User: The surface this nanobody covers is mostly beta strand, edged by loops, on a bacterial peptidase S24/S26A/S26B/S26C domain-containing protein.

Target: MARSGENFALRVKGESMRDDGILPGDIVIVHKQSTARNGQTVLALVNQEATIKKYYRKAARIELHPANTEMKPIIVTPKDDFQIQGIVIGLIRHCE

Starting nanobody: QVQLVESGGGLVQPGGSLRLSCAASRSISSLLLVGWYRQAPGKERESVASHNILGNTYYADSVKGRFTISRDNAKNTVYLQMNSLKPEDTAVYYCTTITFLDQERSWGQGTQVTVSS

How should I read the comparisons?

Expert: Every structure and binding verdict here comes from computation, not experiment. Each step is compared with the working design, the best so far. Mutations are always in the binder, and numbering runs sequentially along each chain, without an antibody scheme.

User: In CDR2, Asn52 hydrogen-bonds to target Gln83 and touches target Gln85. In CDR3, Arg105 bonds to the target's Gln48 backbone and Glu49 carboxylate. What does Asn52Met/Arg105Gln do?

Expert: Predicted binding is far weaker, with no reliable bound arrangement. Losing polar links is a plausible cause, though neither mutation is isolated.

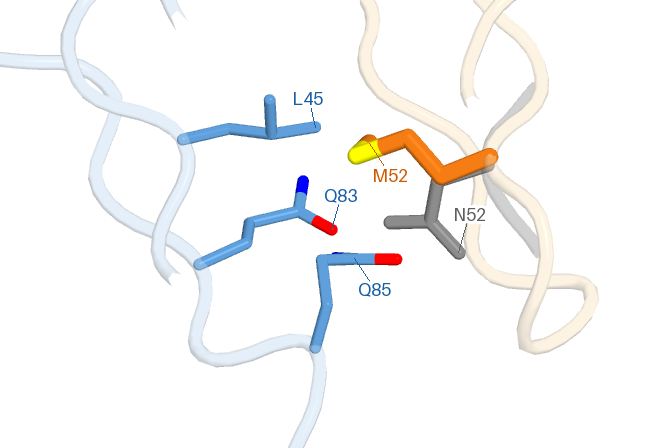
Asn52Met is shown near target Leu45, Gln83 and Gln85, with the old side chain gray, the new orange and target residues blue. Dashes in these pictures mark polar contacts in a single prediction; the discussion ignores those that don't recur across predictions.

User: And Asn56Tyr/Leu101Lys? Asn56 grazes target Gln83, while Leu101 lies against target Arg11, their backbones hydrogen-bonded.

Expert: The modelled interface deteriorates sharply, leaving the nanobody's placement uncertain. Lysine may be repelled by target Arg11, or the bulky tyrosine may interfere.

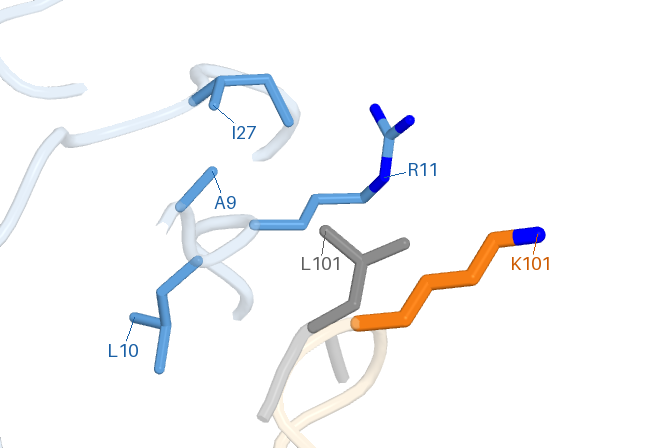
Leu101Lys is shown with target Ala9, Leu10, Arg11 and Ile27.

User: Tyr58 rests against target Gln48 and Asp81. What about Tyr58Phe?

Expert: Predicted binding is about the same, so tyrosine stays. Phenylalanine keeps both contacts, suggesting the hydroxyl adds little.

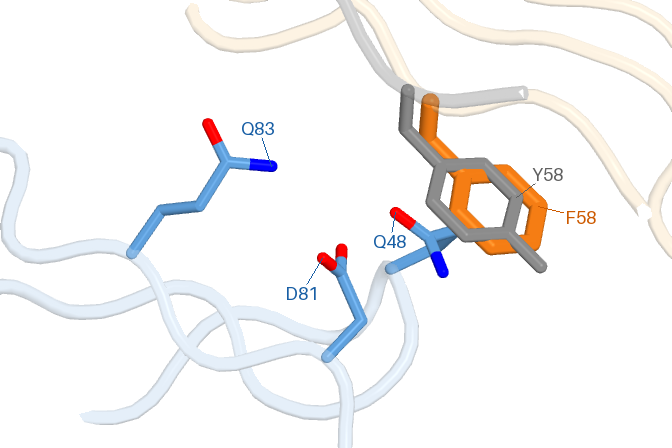
Tyr58Phe appears beside target Gln48, Asp81 and Gln83.

User: Leu33, in CDR1, contacts target Leu45 and Gln48. How does Leu33Arg fare?

Expert: It is predicted to impair binding severely, and no dependable complex emerges. A long, charged side chain probably fits poorly against the target's leucine.

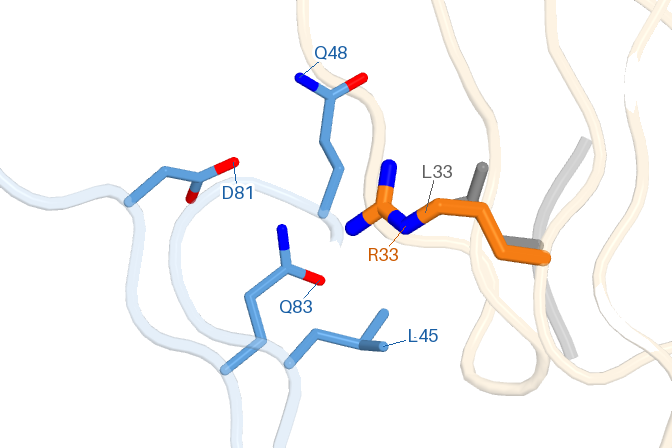
Leu33Arg is drawn with target Leu45, Gln48, Asp81 and Gln83.

User: What about Asn52Asp, at the contact with target Gln83 and Gln85?

Expert: The modelled interface holds level, and the mutation is not kept. Aspartate shifts the hydrogen bond to target Gln85 and touches target Leu45. Elsewhere, new polar links may offset lost leucine packing.

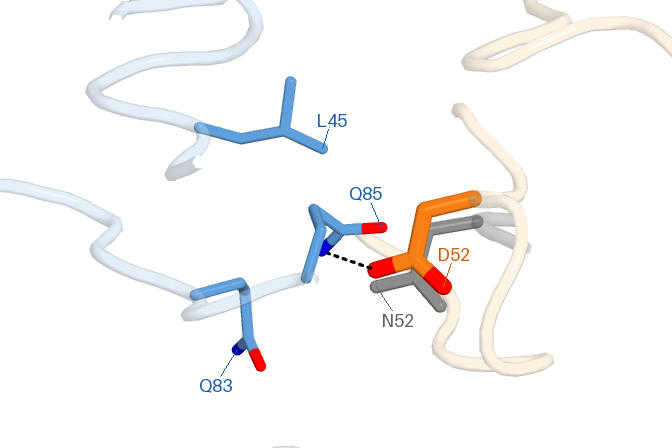
Asn52Asp appears with target Leu45, Gln83 and Gln85.

User: Next is Tyr58Arg/Gln103Leu. Tyr58 meets target Gln48 and Asp81, and Gln103 touches target Leu10.

Expert: Predicted binding is stronger, and both mutations enter the working design. Arg58 forms a salt bridge with target Asp81 and a hydrogen bond with target Gln83. Leu103 settles among the target's Leu10, Leu43, Ala50 and Ile52, a nonpolar patch that should suit leucine better than glutamine. Either could explain the gain. Nearby, binder Glu104 gains a salt bridge while binder Asp102 loses one.

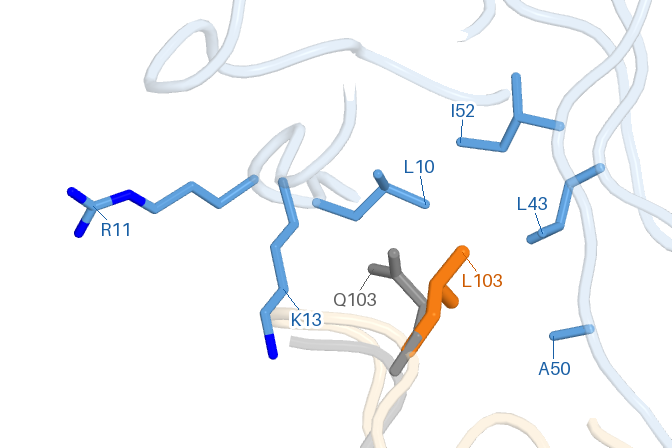
Gln103Leu is shown among target Leu10, Leu43, Ala50 and Ile52.

User: Glu104 now pairs with target Lys13. What happens with Glu104Gln?

Expert: Expected binding hardly changes, and glutamate stays. Glutamine makes no lasting target contact, so that salt bridge seems dispensable.

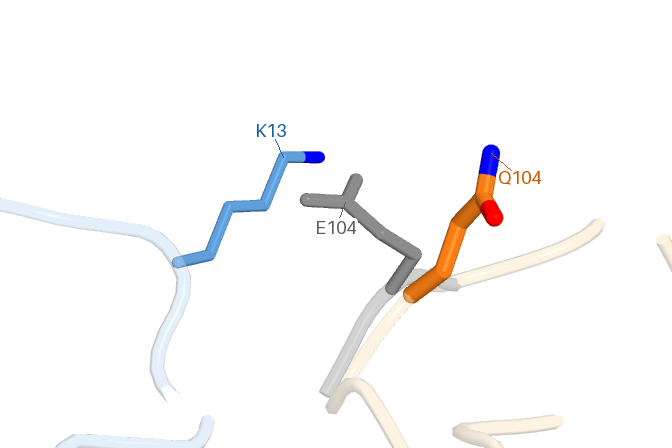
Glu104Gln is drawn beside target Lys13.

User: And Leu32Phe/Leu54Val? Leu32 sits against target Leu43 and Gln85, and Leu54 against target Lys32, Ser34 and Gln85.

Expert: This is expected to be a much weaker binder, and it cannot be placed with confidence. Phenylalanine may crowd its site, or valine may fall short of its partners.

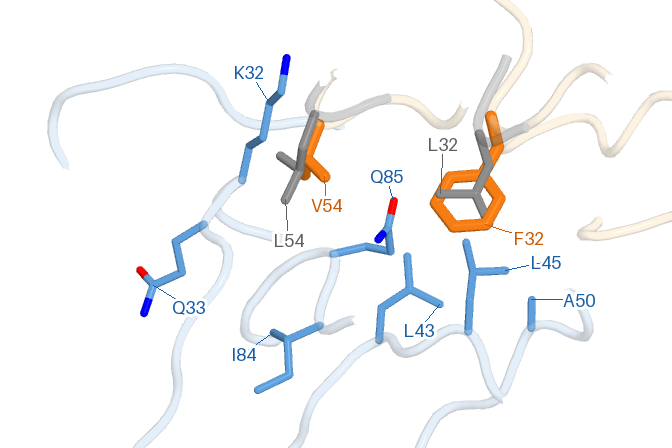
Leu32Phe and Leu54Val appear with target Lys32, Leu43, Leu45 and Gln85.

User: Consider Arg58Lys/Phe100Tyr/Asp102Gln. Arg58 bonds to target Asp81 and Gln83, Phe100 leans on target Phe8, and Asp102 only brushes target Arg11 and Lys13.

Expert: The modelled interface deteriorates. Lys58 keeps the salt bridge but loses target Gln83, while the other two positions retain their contacts. Arginine's broader hydrogen bonding may matter, as may the added hydroxyl beside target Phe8.

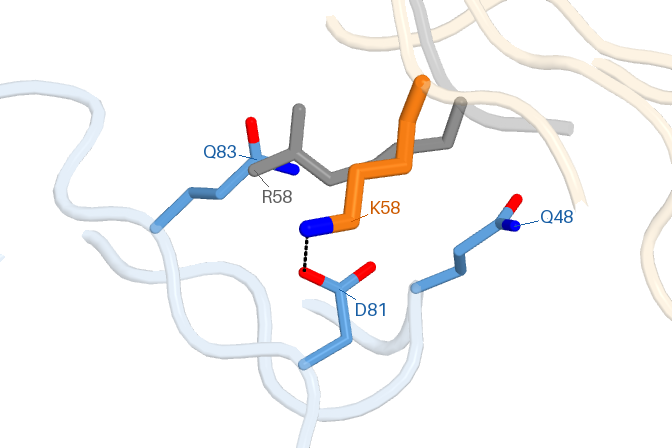
Arg58Lys is shown near target Gln48, Asp81 and Gln83.

User: What of Phe100Pro/Arg105Phe, replacing the ring on target Phe8 and the arginine bonded to target Gln48 and Glu49?

Expert: Predicted binding is weaker. Pro100 touches target Phe8 and Leu10 and takes over binder Leu101's backbone bond to target Arg11. Phe105 merely skims the arginine's partners, so the lost polar bonds are a likely cost.

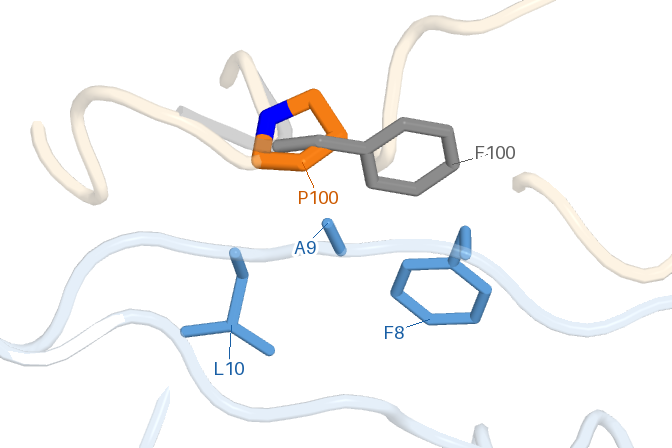
Phe100Pro appears with target Phe8, Ala9 and Leu10.

User: How about Asn52Gly/Leu103Phe? Asn52 meets target Gln83 and Gln85, and Leu103 occupies the nonpolar patch.

Expert: The pair is predicted to impair binding greatly, giving no trustworthy docking. Glycine removes a hydrogen-bonding side chain and may loosen CDR2, while phenylalanine may overfill the patch.

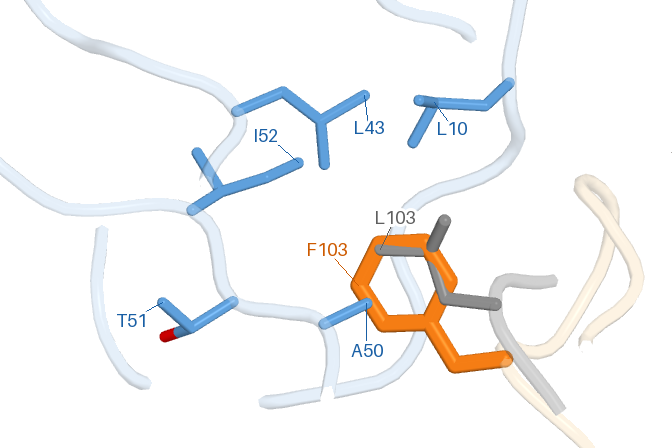
Leu103Phe is drawn among target Leu10, Leu43, Ala50 and Ile52.

User: And Arg105Tyr alone, at the link to target Gln48 and Glu49?

Expert: Predicted binding is far weaker, with no settled binding mode. This isolates position 105 and suggests that arginine's charge and backbone hydrogen bond are important, consistent with the steps involving glutamine and phenylalanine there.

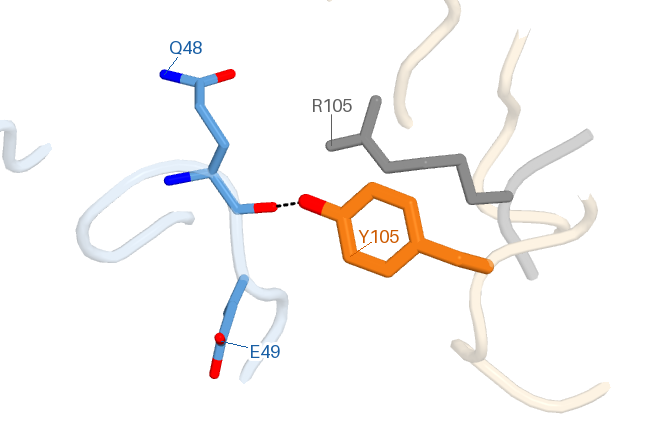
Arg105Tyr is shown beside target Gln48 and Glu49.

User: Phe100 still lies on target Phe8. What does Phe100Leu do?

Expert: The modelled interface improves, and Leu100 joins the working design. It keeps that contact, while binder Leu32 regains target Leu45 and binder Ile53 regains target Phe8. The smaller side chain may let neighboring loops sit closer.

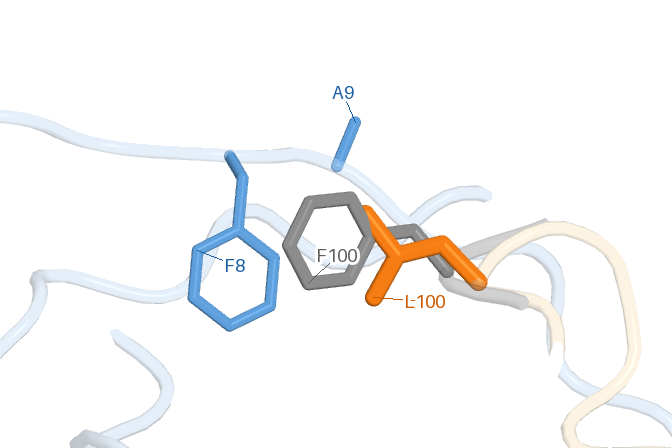
Phe100Leu appears with target Phe8 and Ala9.

User: Next is Ile53Val/Leu101Phe. Ile53 touches target Phe8 and Lys32, and Leu101 holds the backbone bond to target Arg11.

Expert: This is expected to be a stronger binder, so both carry forward. Phe101 preserves the bond and spreads across target Ala9, Leu10, Arg11 and Ile27, whereas Val53 has only glancing contacts. The ring's added packing is the likelier explanation, though it is not tested alone.

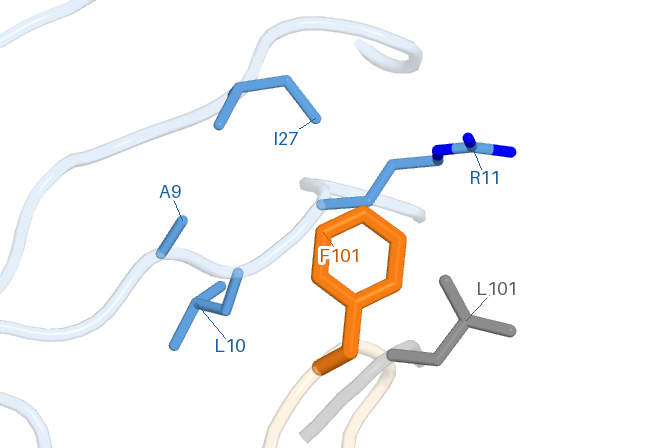
Leu101Phe is drawn with target Ala9, Leu10, Arg11 and Ile27.

User: What about Leu54Phe/Leu100Tyr/Glu104Met? Leu54 contacts target Lys32, Ser34 and Gln85, Leu100 meets target Phe8, and Glu104 pairs with target Lys13.

Expert: The modelled interface deteriorates greatly. Phe54 adds target Gln33 and Tyr100 still meets target Phe8, but the salt bridge disappears and binder Phe101 loses target Leu10. Since removing that bridge earlier mattered little, the larger rings may be disturbing the fit.

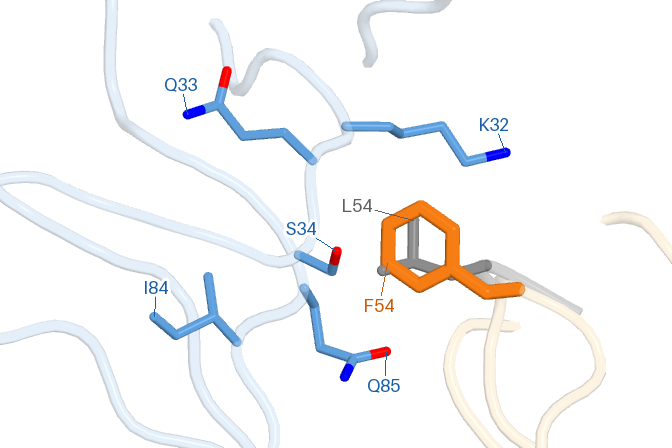
Leu54Phe appears near target Lys32, Gln33, Ser34 and Gln85.

User: And Leu31Phe/Asn56Val/Thr99Asp? Leu31 and Thr99 have no persistent target contact, and Asn56 grazes target Gln83.

Expert: Predicted binding is stronger, and all three enter the working design. The new residues engage the target no more than the old, and binder Arg58 loses its hydrogen bond to target Gln83. The contacts do not explain this gain.

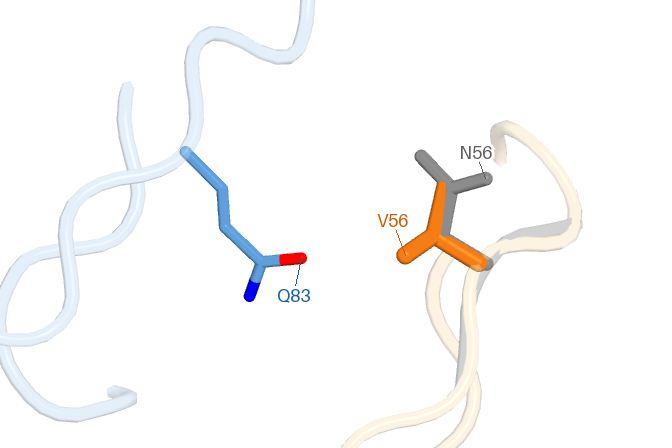
Asn56Val is shown beside target Gln83.

User: How does Leu100Ile fare, at the contact with target Phe8?

Expert: Predicted binding is essentially unchanged, so leucine stays. Isoleucine keeps the contact, and binder Tyr37 picks up target Gln48. These similarly sized side chains appear interchangeable here.

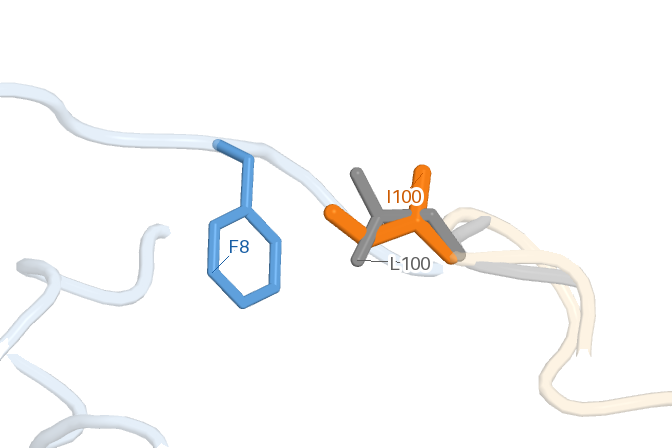
Leu100Ile is drawn with target Phe8.

User: Which design comes out best overall?

Expert: The one carrying Leu31Phe/Ile53Val/Asn56Val/Tyr58Arg/Thr99Asp/Phe100Leu/Leu101Phe/Gln103Leu. Its interface is confidently modelled, and its predicted binding is far stronger than the starting nanobody's.

Final sequence: QVQLVESGGGLVQPGGSLRLSCAASRSISSFLLVGWYRQAPGKERESVASHNVLGVTRYADSVKGRFTISRDNAKNTVYLQMNSLKPEDTAVYYCTTIDLFDLERSWGQGTQVTVSS

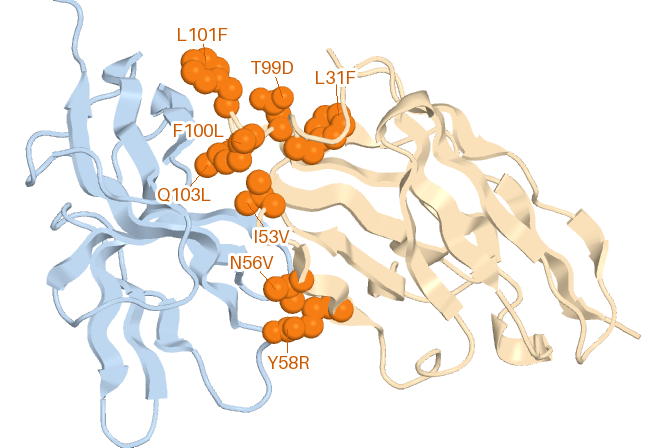
The final complex shows the target in pale blue and the binder in pale orange, with mutated side chains as orange spheres.

User: What does this target want from a binder?

Expert: The predictions favor a hydrophobic CDR3 face: leucine or isoleucine at 100 against target Phe8, phenylalanine at 101 with its backbone bonded to target Arg11, and leucine at 103 by target Leu10, Leu43 and Ala50. They also favor arginines at 58 and 105, opposite target Asp81 and Glu49. The binder's leucines at 32, 33 and 54 supply further packing, and asparagine or aspartate at 52 hydrogen-bonds to the target's glutamines.

The clearest things to avoid are arginine at 33 and tyrosine at 105. Lysine at 101, tyrosine at 100, and phenylalanine at 32, 54 or 103 also look unfavorable, although each appears only alongside other mutations.